The starting design is a nanobody against a DUF6879 family protein from Pseudonocardia. Its three CDR loops and part of its framework lie against a largely helical patch and the neighboring strands and loops.

Target: MLDGKNMSALIRENYRRPGDRKDRVERLRWYNVPSQNADRDAFLTGSPIDWARKQAFLDDLADERARGLVSNRVRIFPAVELNEDELMSCHLGYPYVGRDQDIRVLHRGEHAIPDILDHDYWILRPVNDPVHVLRMHYADDGAFLGATDITDPAEQAPYLREWSLSWAIAEPFGPWWTRHGEWHRRVAA

Starting design: QVQLAESGGGLVQAGGSLRLSCAASGRTGGLFFMGWFRQAPGKERDFVAGILVAFGLTYYADSVKGRFTITRDNYKNTLYLQMDSLKPEDTAVYYCKGVVPRGRTYSSYDVWGQGTLVTVSS

The predicted pose of the binder on its target:
Amino acid sequence: MLDGKNMSALIRENYRRPGDRKDRVERLRWYNVPSQNADRDAFLTGSPIDWARKQAFLDDLADERARGLVSNRVRIFPAVELNEDELMSCHLGYPYVGRDQDIRVLHRGEHAIPDILDHDYWILRPVNDPVHVLRMHYADDGAFLGATDITDPAEQAPYLREWSLSWAIAEPFGPWWTRHGEWHRRVAA
Amino acid sequence: QVQLAESGGGLVQAGGSLRLSCAASGRTGGLFFMGWFRQAPGKERDFVAGILVAFGLTYYADSVKGRFTITRDNYKNTLYLQMDSLKPEDTAVYYCKGVVPRGRTYSSYDVWGQGTLVTVSS
Repeated sequence: MLDGKNMSALIRENYRRPGDRKDRVERLRWYNVPSQNADRDAFLTGSPIDWARKQAFLDDLADERARGLVSNRVRIFPAVELNEDELMSCHLGYPYVGRDQDIRVLHRGEHAIPDILDHDYWILRPVNDPVHVLRMHYADDGAFLGATDITDPAEQAPYLREWSLSWAIAEPFGPWWTRHGEWHRRVAA
Repeated sequence: QVQLAESGGGLVQAGGSLRLSCAASGRTGGLFFMGWFRQAPGKERDFVAGILVAFGLTYYADSVKGRFTITRDNYKNTLYLQMDSLKPEDTAVYYCKGVVPRGRTYSSYDVWGQGTLVTVSS
């Protein structure tokens, strides 16, 4: 099982040349990511967000898109009511990441959700190289534990099927977020 | 470029049946998904049923399972929705959707038909 460092290295090896593609399914209600604690605290208290810290990451995404790398994401919200971590991602994450990556939403109670699998995962599709499916494992508190690199096509098939169906059904984030004005809150500059 | 054209909508009494068709034309060899969505007045467009073309896998929204059957004629590139045991809550404009690859450097894109109205009277 790959730890975070080794998973990141595998993604970099397989997502670096024009036409390389990565697809992600996210389905947890809470992601315990320590590097985001300052943003989470600011969001929860209504305090100003440190946009300088986020800008280097966003510049990297813009550079990736300019180099012809393709990243797609389906965000599954598994409950009708969005919690604070989910709302934070909608306010501080997807509107900005979505400038350079394609993000679609499946929300319980609004959309049909093809809940075939019970994991977050990446599908890495490097040009002219084998596909990798990274099945991700998390602790109960949302901390990342590691990933299994699935390279056997027969074992990959359920992930490819769930991804394809989820992507086809999911609603683009922008329009979805716009029509849910009841969840919008002011984010301090 | 892919174009989708729906037909078969109309007025029917509760308990009745209708069959919708969606003809795909243009460069249809790239379609990896075809499906039906519906939009009732004042509501958002909801998924009804779909087919993953390469896998032949069908998938249905819970609200229509057992009442609706989706099929595809691969030769004619035509998608069908057989709607049985229709209820007033099935009243909506039904849209055909296709999802098409856009090469390696872009995300796939969605194609929608113009819609066909289904009205189920009580």

Residues are numbered sequentially along each chain, not by an antibody scheme. Binder F33, F47, L52, F55, Y59 and V99 cover the target's surface from R161 to I169 and its loop from A112 to P114. Binder E44 and D110 form salt bridges with target R179 and R104, respectively. Every structure and effect on binding described here comes from computation, not experiment. Each trial edits the best design so far, called the parent.

## Trial 1: position 52

Binder L52, in CDR2, rests against target R161, S164 and L165. Changing L to A at position 52 yields a binder predicted to grip far less firmly than the parent. No reliable pose emerges, probably because a methyl group cannot fill the space leucine occupies against the helix.

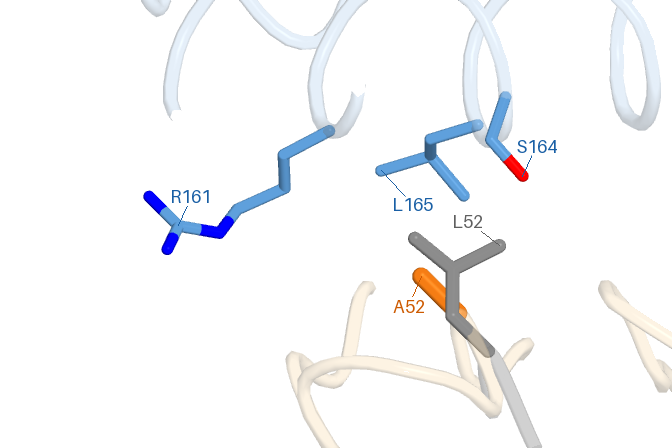
L to A at position 52 beside target R161, S164 and L165, with the old side chain gray, the new one orange and target residues blue. Only one of the repeated predictions is pictured each time, with dashes for its possible hydrogen bonds; the discussion ignores those that don't recur across predictions.

## Trial 2: position 101

Binder P101, in CDR3, has no stable contact with the target. With P to L at position 101, binding is expected to increase, and this variant becomes the parent. L101 only grazes target R21, so the gain may instead reflect freeing the loop from proline's backbone constraint.

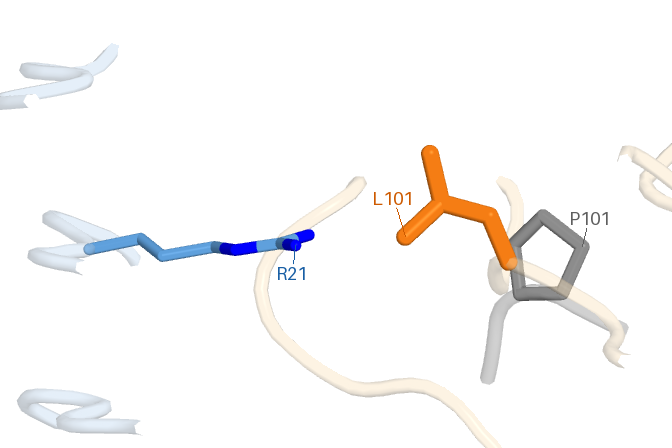
P to L at position 101, near target R21.

## Trial 3: position 59

Binder Y59, in CDR2, hydrogen-bonds to the backbone of target I113 and lies against P114, L165 and I169. With Y to V at position 59, the binder appears in the model to bind far less tightly. V59 retains only target L165, which binder F33 now also touches. Valine evidently lacks the reach and the hydroxyl to bridge loop and helix.

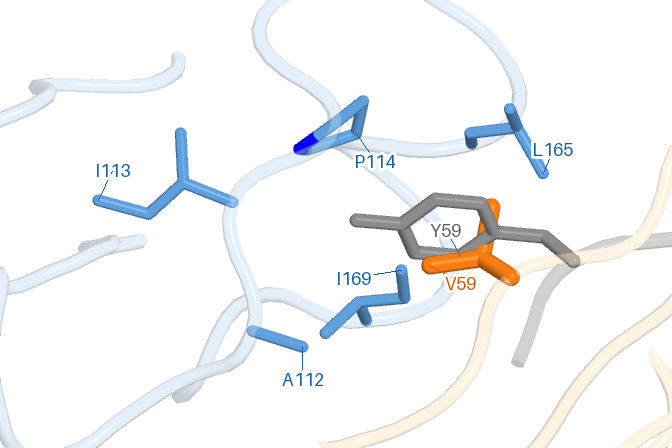
Y to V at position 59, with target A112, I113, P114, L165 and I169.

## Trial 4: positions 55 and 97

Binder F55 leans on target R161, while K97 hydrogen-bonds to the backbone of target A168 and sits near the like charge of target R104. Together, F to I at position 55 and K to V at position 97 are expected to weaken binding greatly. The model finds no dependable pose. Losing either the aromatic face or the hydrogen bond could be responsible.

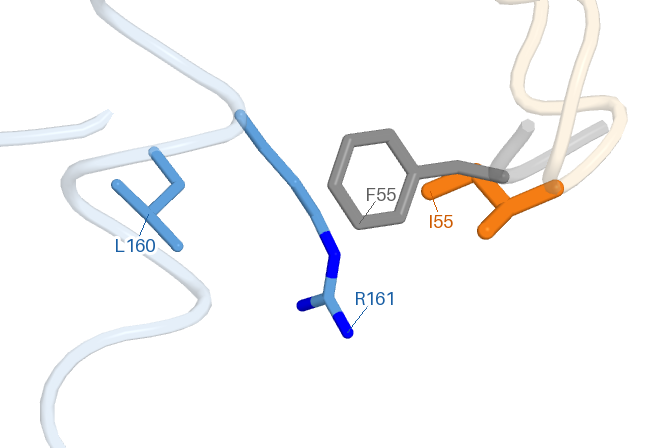
F to I at position 55, overlaid on the parent's pose, with target L160 and R161.

## Trial 5: position 32

Binder F32, in CDR1, touches target S164. The edit F to W at position 32 strengthens predicted binding and is carried forward. W32 keeps S164 and reaches target W167, although binder S108 loses its hydrogen bond to that residue. The larger ring plausibly covers more of the helix.

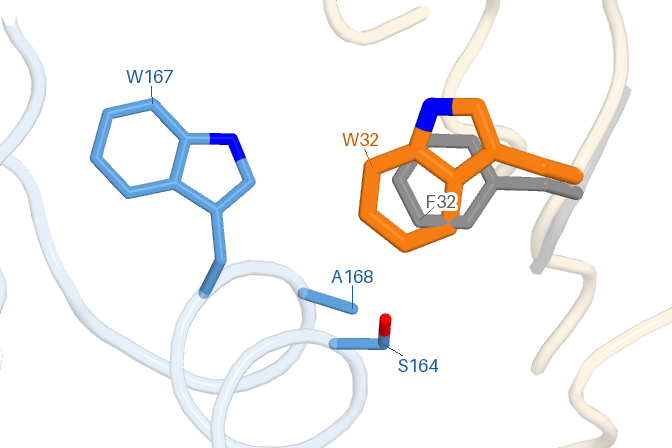
F to W at position 32, with target S164, W167 and A168.

## Trial 6: position 52

In the new parent, binder L52 still meets target R161, S164 and L165. Repeating L to A at position 52 yields a far looser predicted grip. The pose is again uncertain, suggesting that W32 cannot compensate for the missing leucine.

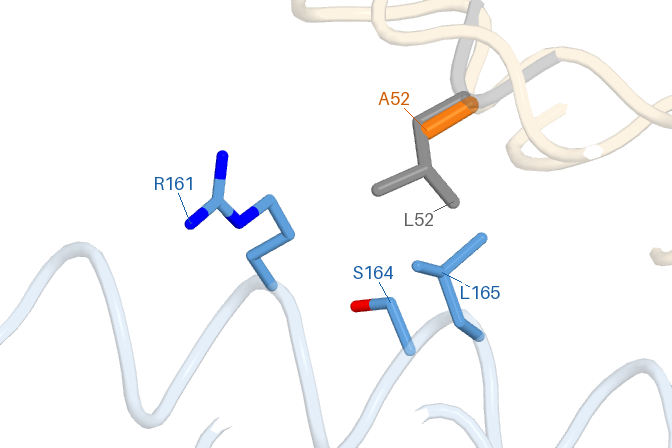
L to A at position 52, overlaid on the parent's pose, with target R161, S164 and L165.

## Trial 7: position 106

Binder Y106, in CDR3, contacts target G19, R21 and V127, and its backbone hydrogen-bonds to R21. With Y to L at position 106, binding is expected to stay about level, so the parent stands. L106 preserves both interactions with R21, which suggests that the other two contacts add little.

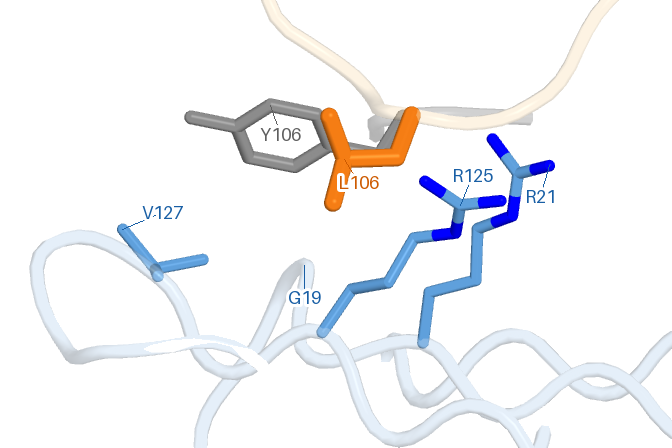
Y to L at position 106, with target G19, R21, R125 and V127.

## Trial 8: position 101

Binder L101 brushes target R21. With L to Y at position 101, the modelled binder holds about as tightly, and the edit is not kept. Y101 makes no lasting contact, while binder Y106 trades target V127 for R125. This fits the idea that leaving proline matters more than touching R21.

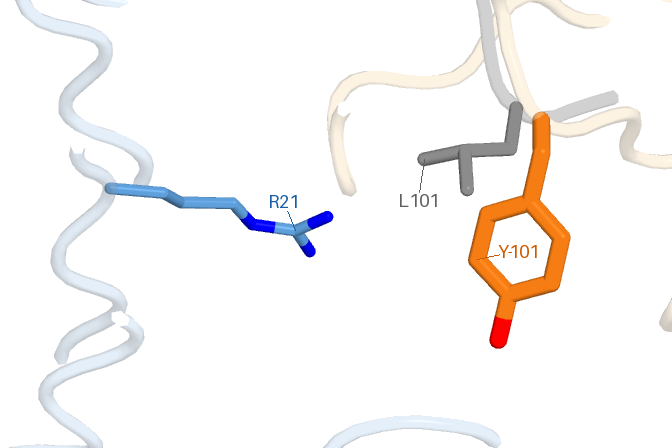
L to Y at position 101, near target R21.

## Trial 9: position 108

Binder S108, in CDR3, has only a glancing contact with target R21. The edit S to E at position 108 is expected to weaken binding. Yet E108 gains a salt bridge with R21 and a hydrogen bond to target W167, and binder W32 reaches target A168. These contacts do not explain the loss, though stripping water from a carboxylate may cost more than they repay.

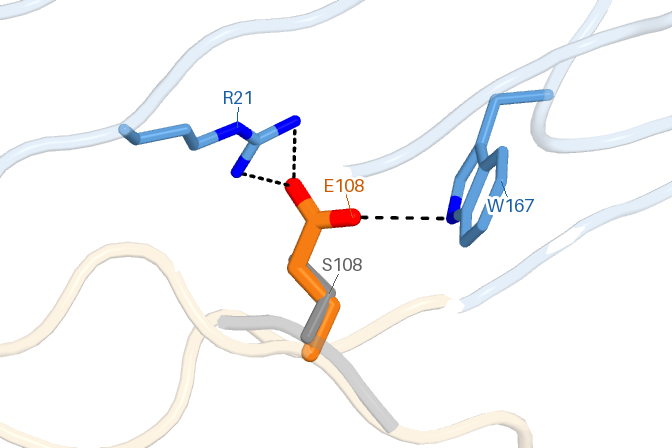
S to E at position 108, with target R21 and W167.

## Trial 10: positions 32 and 97

Binder W32 covers target S164 and W167, and K97 bonds to the backbone of target A168. Combining W to L at position 32 with K to I at position 97 sharply weakens predicted binding. No trustworthy pose remains. Both variants lacking K97 fare badly, but each also loses an aromatic ring, so the lysine's share is unresolved.

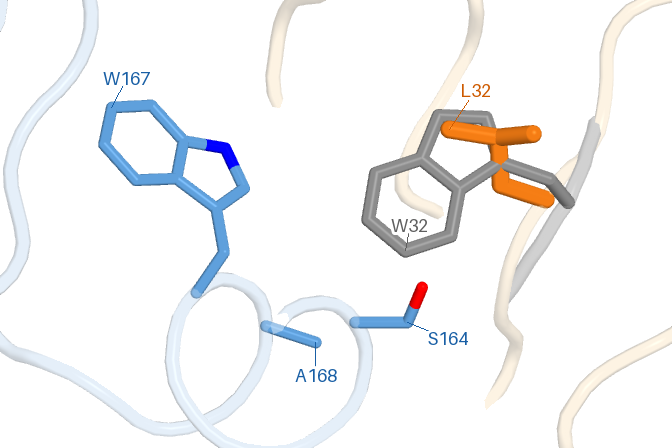
W to L at position 32, overlaid on the parent's pose, with target S164, W167 and A168.

## Trial 11: position 52

Binder L52 sits against target S164 and L165, beside the positively charged R161. Changing L to E at position 52 yields a binder expected to hold far less firmly. It has no well-defined pose. As with alanine, the likely problem is lost hydrophobic packing, which a possible charge pair with R161 does not replace.

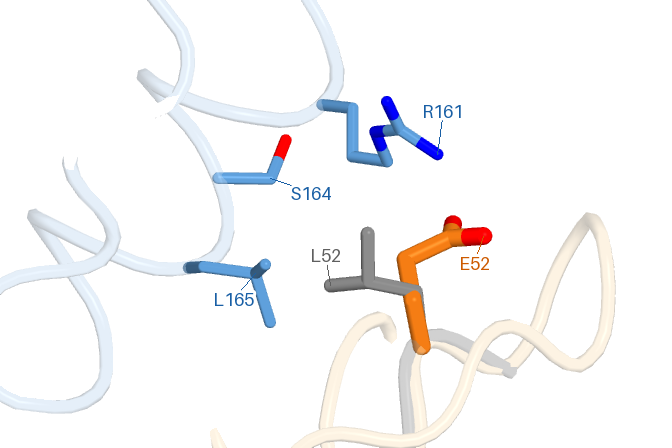
L to E at position 52, overlaid on the parent's pose, with target R161, S164 and L165.

## Trial 12: positions 57 and 106

Binder L57, in CDR2, touches target R161, while Y106 meets target G19, R21 and V127. With L to P at position 57 and Y to F at position 106, binding is expected to fall steeply. The model cannot place the binder with confidence. Since position 106 tolerates leucine, proline distorting CDR2 is the likelier cause, though it is not tested alone.

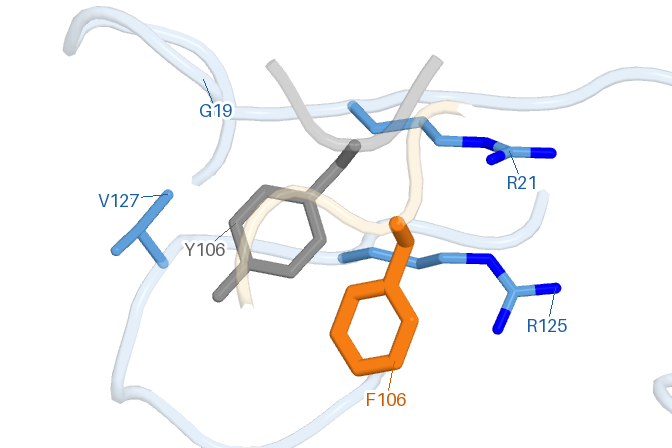
Y to F at position 106, with target G19, R21, R125 and V127.

## Trial 13: position 110

Binder D110, in CDR3, forms a salt bridge with target R104. With D to Q at position 110, the binder is predicted to bind far less tightly. No convincing pose is found. Glutamine is polar but neutral, so the charge appears important, perhaps also because it offsets binder K97 near the same arginine.

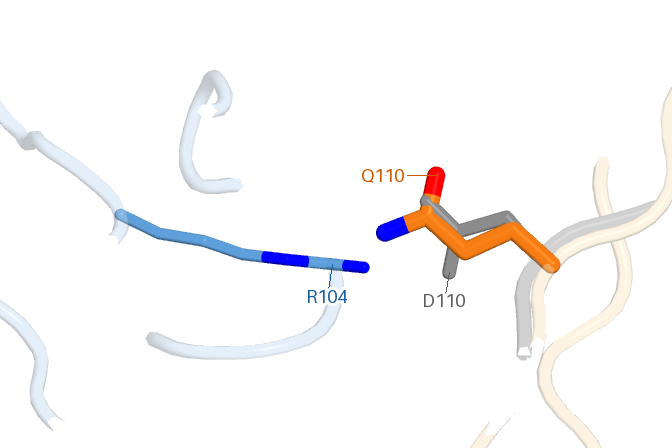
D to Q at position 110, overlaid on the parent's pose, with target R104.

## Trial 14: positions 104 and 110

The binder's own R104 has no persistent contact in this parent, whereas D110 pairs with the target's R104. Making R to S at position 104 and D to L at position 110 is expected to weaken binding severely. The pose is again unreliable. Given the previous trial, losing the salt bridge could suffice to explain this.

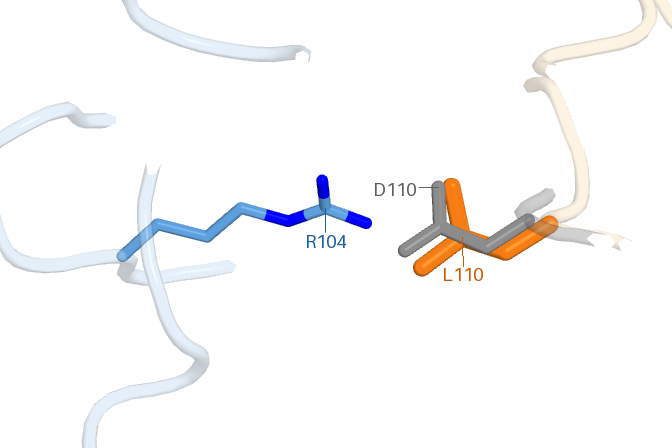
D to L at position 110, overlaid on the parent's pose, with target R104.

## Trial 15: positions 59 and 106

Binder Y59 spans the target's I113 loop and L165 helix, and Y106 lies on target G19, R21 and V127. Pairing Y to V at position 59 with Y to W at position 106 greatly weakens predicted binding. V59 keeps only target L165, now also touched by binder L57. W106 retains the backbone hydrogen bond and contacts target R21 and R125. Valine alone is already very costly, so tryptophan need not be at fault.

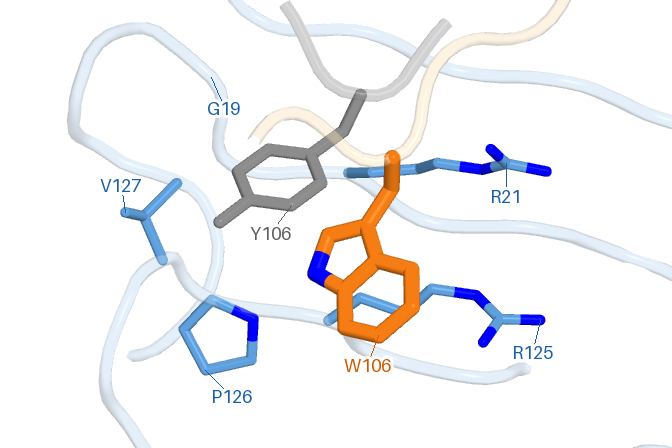
Y to W at position 106, with target G19, R21, R125, P126 and V127.

## Trial 16: position 104

Binder R104, in CDR3, makes no regular contact with the target. Changing R to F at position 104 yields about the same predicted grip, and the parent is retained. F104 makes none either, which probably explains the tolerance and points further toward position 110 in trial 14.

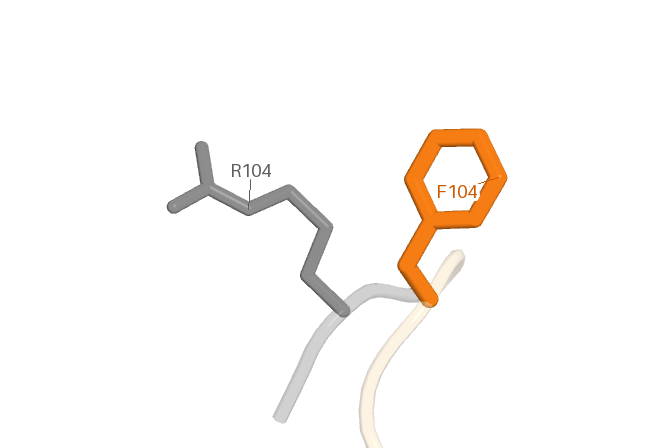
R to F at position 104, with no target residue close enough to be drawn.

## Trial 17: positions 56 and 107

Binder G56, in CDR2, has no consistent contact, and S107, in CDR3, touches target V70. With G to D at position 56 and S to R at position 107, binding is expected to increase, and both edits are kept. D56 makes no stable contact. R107 keeps V70, forms a salt bridge with target D102, hydrogen-bonds to the backbone of L69 and lies against R65 despite their like charges.

Elsewhere, binder W32 gains target A168, binder E44 is no longer near the like charge of target E171, and Y106 loses its backbone bond to target R21. The arginine's reach is the most plausible source of the gain, but neither edit is isolated.

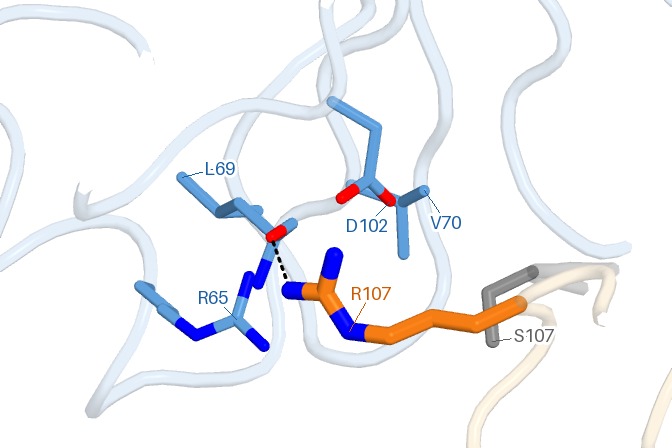
S to R at position 107, with target R65, L69, V70 and D102.

## The resulting design

The best design carries W32, D56, L101 and R107. It has a confidently modelled interface and is predicted to bind far better than the start.

Final design: QVQLAESGGGLVQAGGSLRLSCAASGRTGGLWFMGWFRQAPGKERDFVAGILVAFDLTYYADSVKGRFTITRDNYKNTLYLQMDSLKPEDTAVYYCKGVVLRGRTYRSYDVWGQGTLVTVSS

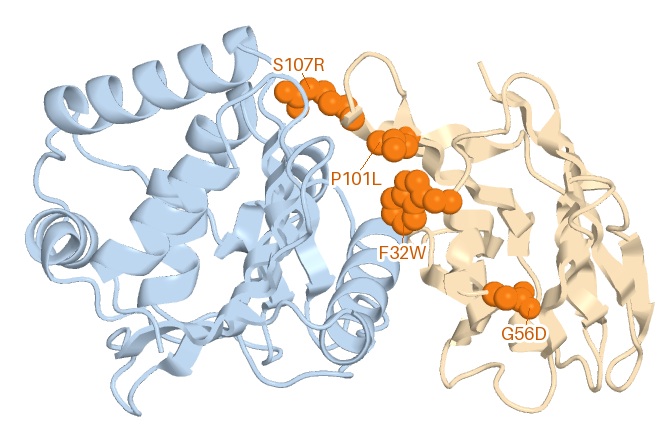
The whole final complex, with the target pale blue, the binder pale orange and side chains that differ from the start as orange spheres.

The predictions favor a binder that covers the target's R161 to I169 surface with hydrophobic side chains: leucine at binder position 52, tryptophan at 32, and tyrosine at 59, which also bonds to the I113 backbone. They favor aspartate at 110 opposite target R104 and, less certainly, arginine at 107 reaching target D102. Binder F33, E44, F47 and V99 maintain contacts but are untested, while F55, L57 and K97 are changed only in pairs and are best retained.

Position 101 does better with leucine or tyrosine than with proline, 104 tolerates phenylalanine, and 106 tolerates leucine. The changes to avoid are shrinking or charging 52, shortening 59, neutralizing 110, placing glutamate at 108 and, probably, putting proline at 57.